The surface in question lies on yeast cell division control protein 53, where a helix displays hydrophobic side chains between charged ones, flanked by a neighboring helix and a short loop. An 80-residue minibinder covers it with two helices.

The target's sequence: GSNKRLTEDERIEKELNTERQIFLEACIVRIMKAKRNLPHTTLVNECIAQSHQRFNAKVSMVKRAIDSLIQKGYLQRGDDGESYAYLA

The starting binder: NKLVELDEEIDEMMDEVFDMYDEAKEEYEEAIEEGEDDEEIEELREELREYDRLYIKLARAFMKVLEELKKEKKREKKSQ

The predicted pose of the binder on its target:
Amino acid sequence: GSNKRLTEDERIEKELNTERQIFLEACIVRIMKAKRNLPHTTLVNECIAQSHQRFNAKVSMVKRAIDSLIQKGYLQRGDDGESYAYLA
Amino acid sequence: NKLVELDEEIDEMMDEVFDMYDEAKEEYEEAIEEGEDDEEIEELREELREYDRLYIKLARAFMKVLEELKKEKKREKKSQ
Repeated sequence: GSNKRLTEDERIEKELNTERQIFLEACIVRIMKAKRNLPHTTLVNECIAQSHQRFNAKVSMVKRAIDSLIQKGYLQRGDDGESYAYLA
Repeated sequence: NKLVELDEEIDEMMDEVFDMYDEAKEEYEEAIEEGEDDEEIEELREELREYDRLYIKLARAFMKVLEELKKEKKREKKSQ
């Protein structure tokens, strides 16, 4: 089989998704670095607002970026389960 | 600390590119509304693409510097 090769359209879409993830992760970290602690809804809405001129960021994309940053150790979930704190 | 300074400098550059993009976007939308010719509109569209590419490059650098700062902080905590 040749399942390892991507079509040109699939390759372009994968690269776009990678760039959007990078954009959102950087966006979230910069917001949280400034604010230190924010509710989930506030962080998501601000991230969407900052990205809207460039692409239509879905809530699912932002949530995935937040989860990635928590796993990498940049963010921590708050005790109430509805907020995040910036880790140094 | 050179990494902290670099982190802050990249952060400032990202703000500047954000502002440049917003200004260029307003100019682009105004050109559409006023019915400017196709060549002018395409030039503005390409400017927007250039700012977007620059921002992604800066975002990649920002995250990389942040990762290096995190590694440096862990090494400092382990040293006695």

All structures and binding effects here are computed rather than measured, and they could be mistaken. Every substitution is in the binder, and each variant is built on, and compared with, the best design so far.

Imagine changing only D7, a first-helix residue that forms a salt bridge with target K33. How would D7R compare? Predicted affinity is roughly unchanged, so the starting design stays. The arginine only grazes the target, but binder E8 and D11 now pair with K33, which may make up for the lost bridge.

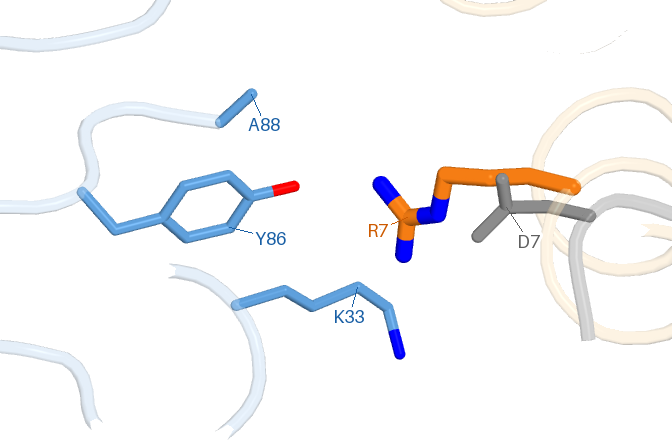
D7R near target K33, Y86 and A88, with the old side chain in gray, the new one in orange and target residues in blue. Here and below, any dashes link polar atoms that lie close in one sampled model; some don't hold up in repeat predictions, and the text doesn't count them.

One turn along, D11 has a salt bridge and a backbone hydrogen bond with target R30. Would D11Y be a step backward? Yes, modelled binding worsens. Tyrosine keeps a hydrogen bond to R30's backbone and lies against R30 and K33, but the salt bridge is gone. Beside two basic residues, a negative charge is probably worth more than extra packing.

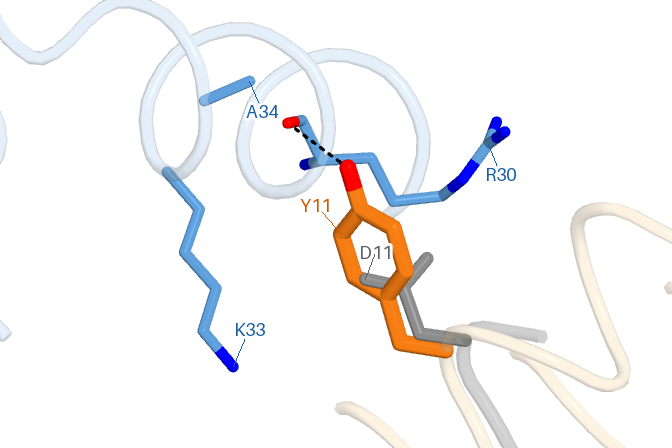
D11Y beside target R30, K33 and A34.

Farther down the first helix, K25 hydrogen-bonds to the backbone of target Q53. What does K25Y do to predicted binding? Improvement, making this the best design so far. The tyrosine rests against Q53 in place of the hydrogen bond, while binder K70 loses its packing on target Y74. A ring may cover Q53 more effectively than a flexible lysine does.

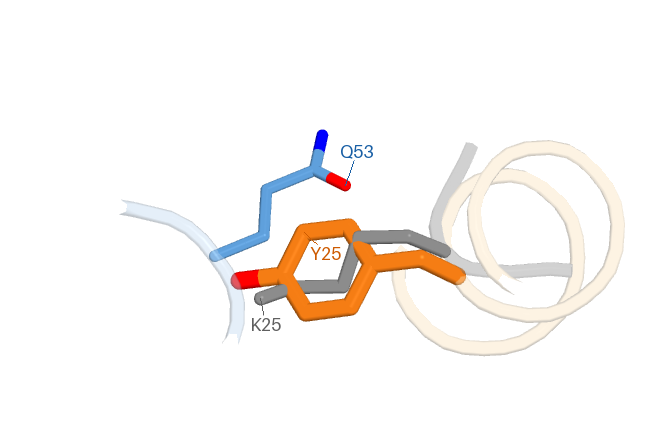
K25Y next to target Q53.

Is Y25W+F62L+E67D a downgrade? It alters that new tyrosine and two second-helix residues: F62, which sits on target V29 and R30, and E67, which has a backbone hydrogen bond with target Y74. The prediction is yes, a downgrade. W25 and D67 preserve their predecessors' contacts, while L62 keeps R30 but loses V29. Thinner packing could contribute, though no substitution can be singled out.

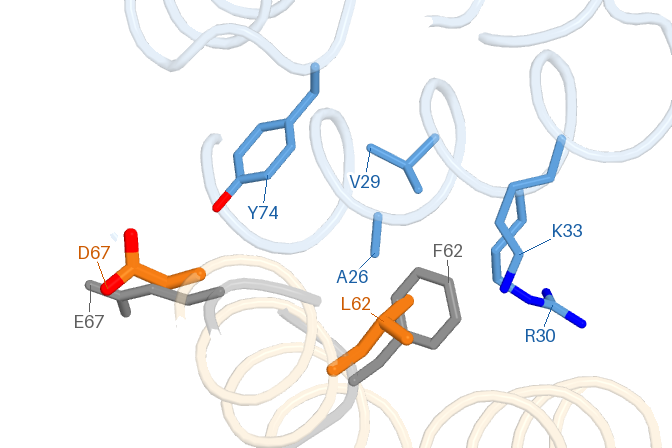
F62L and E67D with target A26, V29, R30, K33 and Y74.

Y21, on the first helix, leans on target R54. Does Y21I weaken the interaction? Yes, the model has it weakening sharply. Isoleucine scarcely reaches Q53 or R54, and new packing between binder D52 and R54 does not compensate. A short, branched side chain seems a poor replacement for a flat ring against arginine.

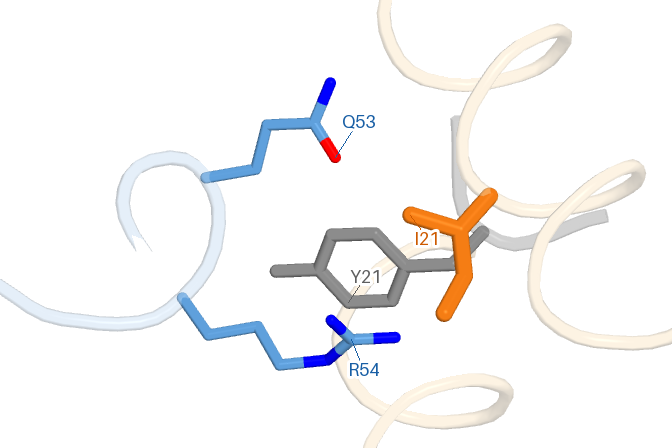
Y21I near target Q53 and R54.

Would Y21S+A59I+K70R hurt the binder's grip? Besides Y21's contact with R54, this involves A59, which just brushes target I22 and A26, and K70, which hydrogen-bonds to the backbone of target K72. Yes, the predicted grip is much weaker.

S21 hydrogen-bonds to R54, I59 presses on I22, F23 and A26, and R70 adds contacts with G73 and A88. Meanwhile binder I56 loses target E19 and F23, and binder R60 loses I22. Losing the ring at 21 is a likely cost, and the bulkier I59 may also displace its neighbors.

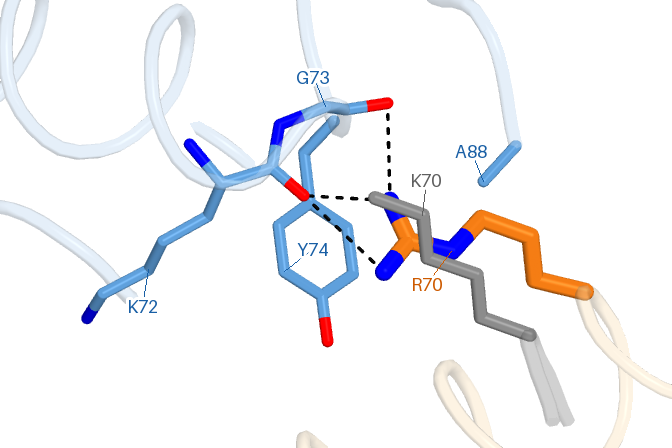
K70R among target K72, G73, Y74 and A88.

Picture a binder differing only by M63F, at a second-helix methionine that covers target A26 and V29. How would its affinity compare? It is expected to be comparable, and the methionine stays. Phenylalanine also reaches target E25, L69 and Y74, and binder D11 and F18 gain contacts, but binder L66 comes off V29. The site apparently has room for a ring, with gains and losses cancelling.

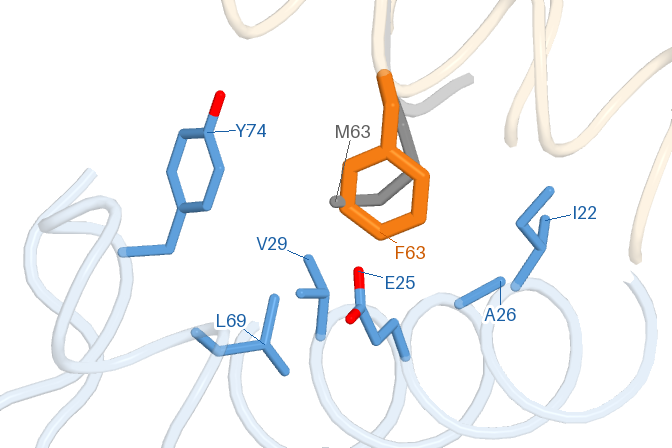
M63F among target I22, E25, A26, V29, L69 and Y74.

D11, Y55 and F62 all touch target R30, through a salt bridge, a hydrogen bond and packing, respectively. Y55 also rests on target F23, and F62 on V29. Would D11Q+Y55Q+F62L be a step backward? Yes, computed binding declines. Q11 merely skims K33, Q55 holds only F23, and L62 settles on A26 and V29. All three have let go of R30, a plausible cause, although binder M63 also loses V29.

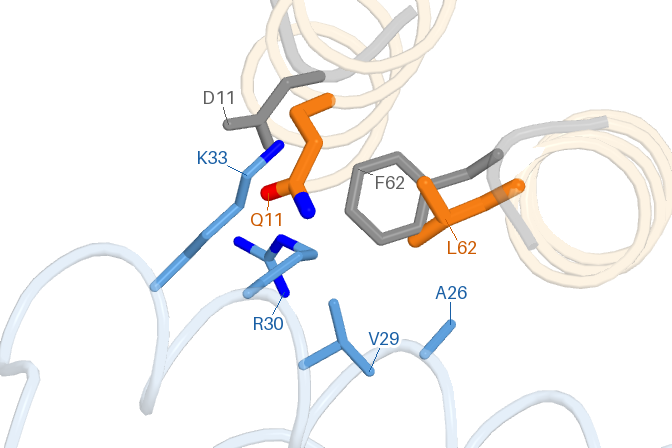
F62L and D11Q with target A26, V29, R30 and K33.

On the second helix, R60 lies against target I22. What verdict sums up the predicted effect of R60N? Decline. Asparagine still touches I22, so the contacts do not explain the result. A positive charge may simply suit this acidic stretch of the target.

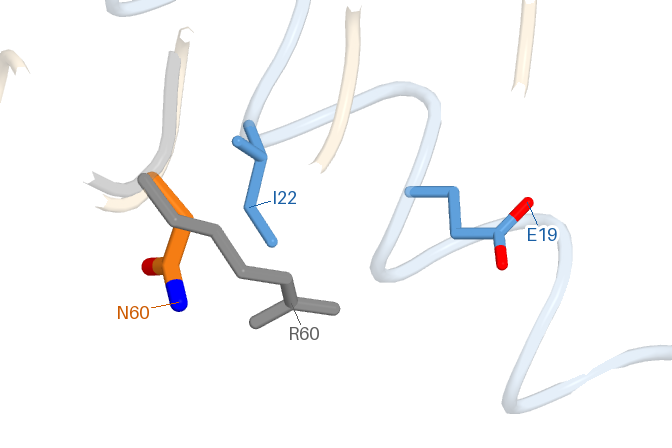
R60N near target E19 and I22.

M63 covers target A26 and V29, L66 sits on V29 and Y74, and E67 has its hydrogen bond with Y74. Should M63A+L66F+E67R count as a downgrade? Yes, a severe one in the prediction. The model cannot place this binder reliably, so there are no new contacts to interpret. Shrinking one hydrophobic residue, enlarging another and reversing a nearby charge may be too much for this patch.

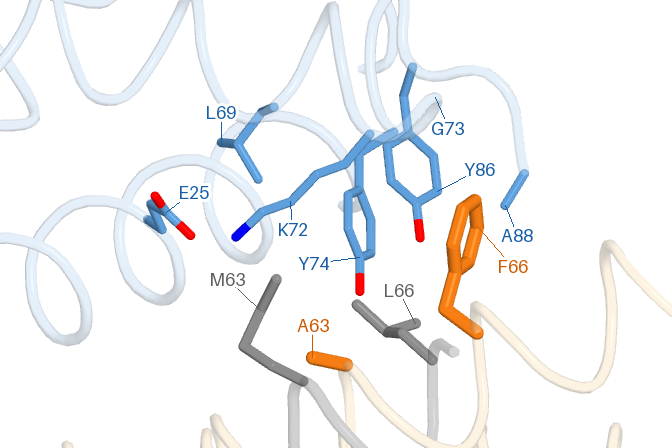
L66F and M63A with target E25, L69, K72, G73, Y74, Y86 and A88.

Does Y21W+R60K+L66A weaken the interaction? The original residues pack against target R54, I22, and the V29 and Y74 pair, respectively. Yes, it is predicted to weaken. W21 spans Q53 and R54, and K60 stays on I22, but A66 reaches only Y74. Uncovering V29 may cost more than small gains elsewhere return, though the three effects cannot be separated.

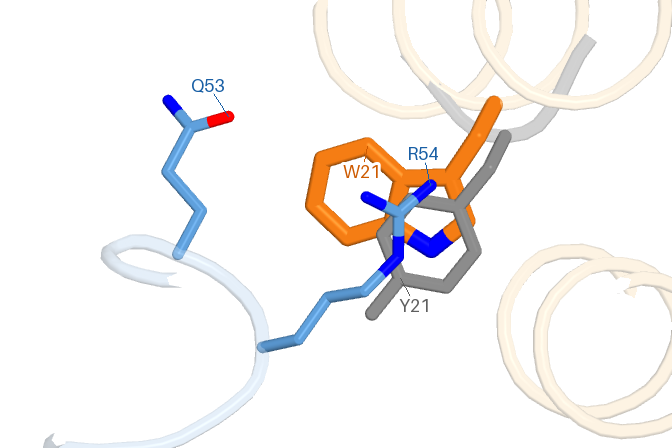
Y21W beside target Q53 and R54.

On the second helix, D52 forms a salt bridge with target R54, Y55 rests on F23 and hydrogen-bonds to R30, and K73 grazes A88. Would D52N+Y55D+K73R hurt the grip? No, it is predicted to improve it, and this becomes the best design so far.

N52 hardly touches R54, but D55 takes over the salt bridge while staying against F23. R73 remains marginal. Binder F18, Y21 and A59 gain packing on target F23, Q53 and I22, respectively. Relocating the acid and removing a bulky ring may let the helices settle closer, but the credit belongs to the set.

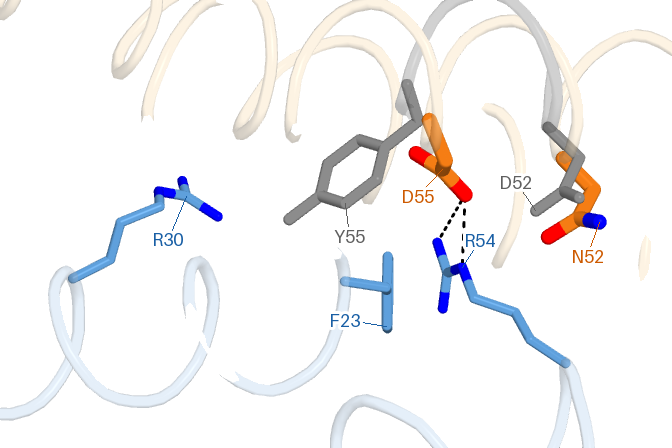
Y55D and D52N with target F23, R30 and R54.

In this new background, Y21 packs on target Q53 and R54 and hydrogen-bonds to Q53's backbone. Suppose the only change is Y21R: how does affinity compare? It is predicted to be lower. Arginine keeps the hydrogen bond and the packing on R54, but it loses the packing on Q53 and puts a positive charge beside R54, where repulsion is likely.

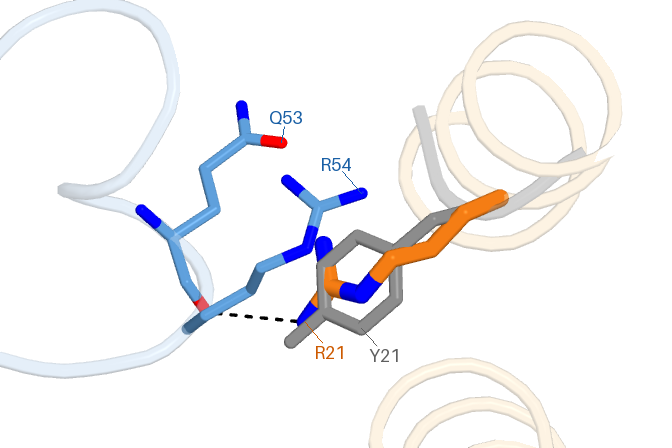
Y21R next to target Q53 and R54.

D7 and D11 form salt bridges with target K33 and R30, while I56 sits on target E19 and F23. Would D7E+D11F+I56P be a step backward? Yes, a large one according to the model. E7 retains its bridge, F11 only packs against R30, and P56 makes no consistent contact. The lost charge at 11 and a helix-disrupting proline at 56 are both reasonable suspects.

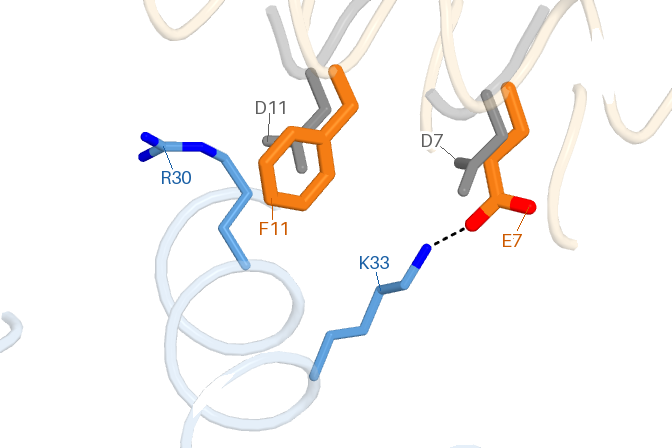
D11F and D7E beside target R30 and K33.

Y21D puts an acid in place of the ring that spans target Q53 and R54. What is the predicted consequence? Decline. Aspartate packs on R54 and forms a salt bridge with it, yet abandons Q53. Since isoleucine and arginine also fall short here, the position seems to need tyrosine's shape and reach more than a complementary charge.

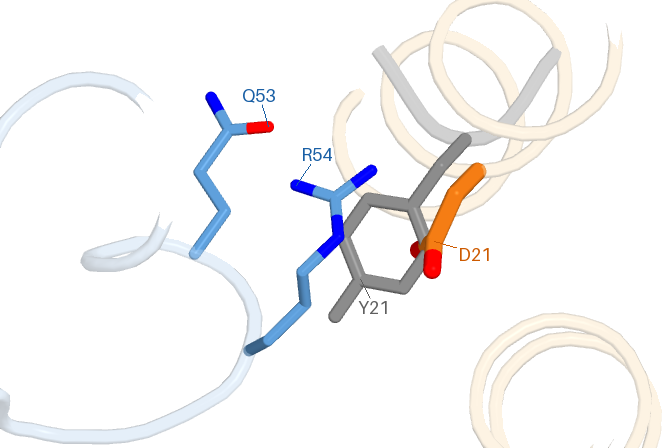
Y21D near target Q53 and R54.

V17, on the first helix, only brushes target R54. I56 rests on E19 and F23, and F62 covers A26, V29 and R30. Is V17T+I56L+F62L a downgrade? No, the prediction is essentially a lateral move, and it is not kept.

T17 stays peripheral, L56 trades F23 for I22, and L62 loses V29. Binder D11 drops its backbone hydrogen bond with R30 but gains a bridge to K33, while binder N52 and K70 add hydrogen bonds. Leucine at 62 thus appears tolerable, which cautions against blaming it alone for the earlier declines.

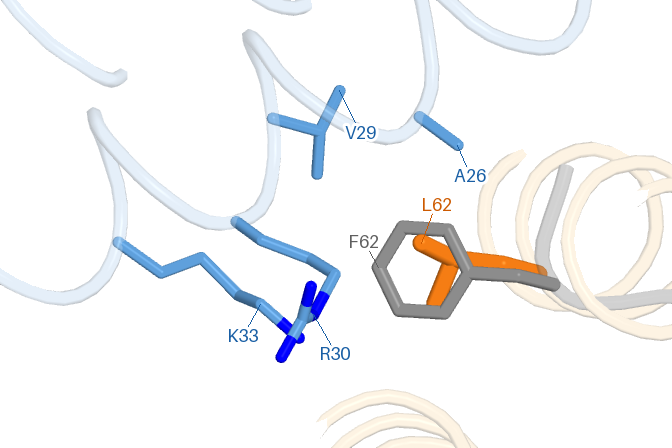
F62L with target A26, V29, R30 and K33.

The best design overall carries K25Y+D52N+Y55D+K73R. Its interface is modelled with confidence, and it is predicted to bind far better than the starting design.

Its sequence: NKLVELDEEIDEMMDEVFDMYDEAYEEYEEAIEEGEDDEEIEELREELREYNRLDIKLARAFMKVLEELKKERKREKKSQ

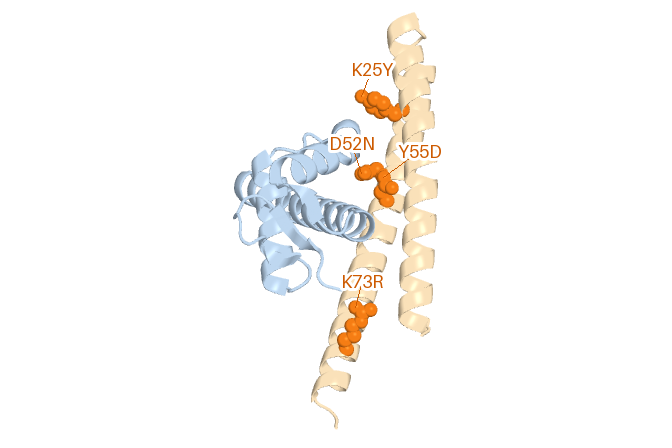
The final complex, with the target in pale blue, the binder in pale orange and side chains that differ from the start as orange spheres.

So what does this target want? The predictions favor a hydrophobic center, with binder F18, I56, A59, F62, M63 and L66 covering target I22, F23, A26, V29 and Y74. Phenylalanine at 63 is tolerated, as are leucines at 56 and 62 in one combination, but none brings a predicted gain. Along target Q53 and R54, tyrosines at binder positions 21 and 25 fare best.

Around that center, the models favor matched charges. Binder D11 and D15 face target R30, and binder D55, introduced alongside N52 and R73, pairs with target R54. Binder R60 bridges to target E15 and E19 in the final model. The acid at 7 looks dispensable, apparently because its neighbors can reach target K33.

The predictions argue against replacing Y21, removing the charge at 11 and shortening R60 to asparagine. With less certainty, because these changes come in groups, they also disfavor proline at 56, extra bulk at 59 and alanine at 63 or 66.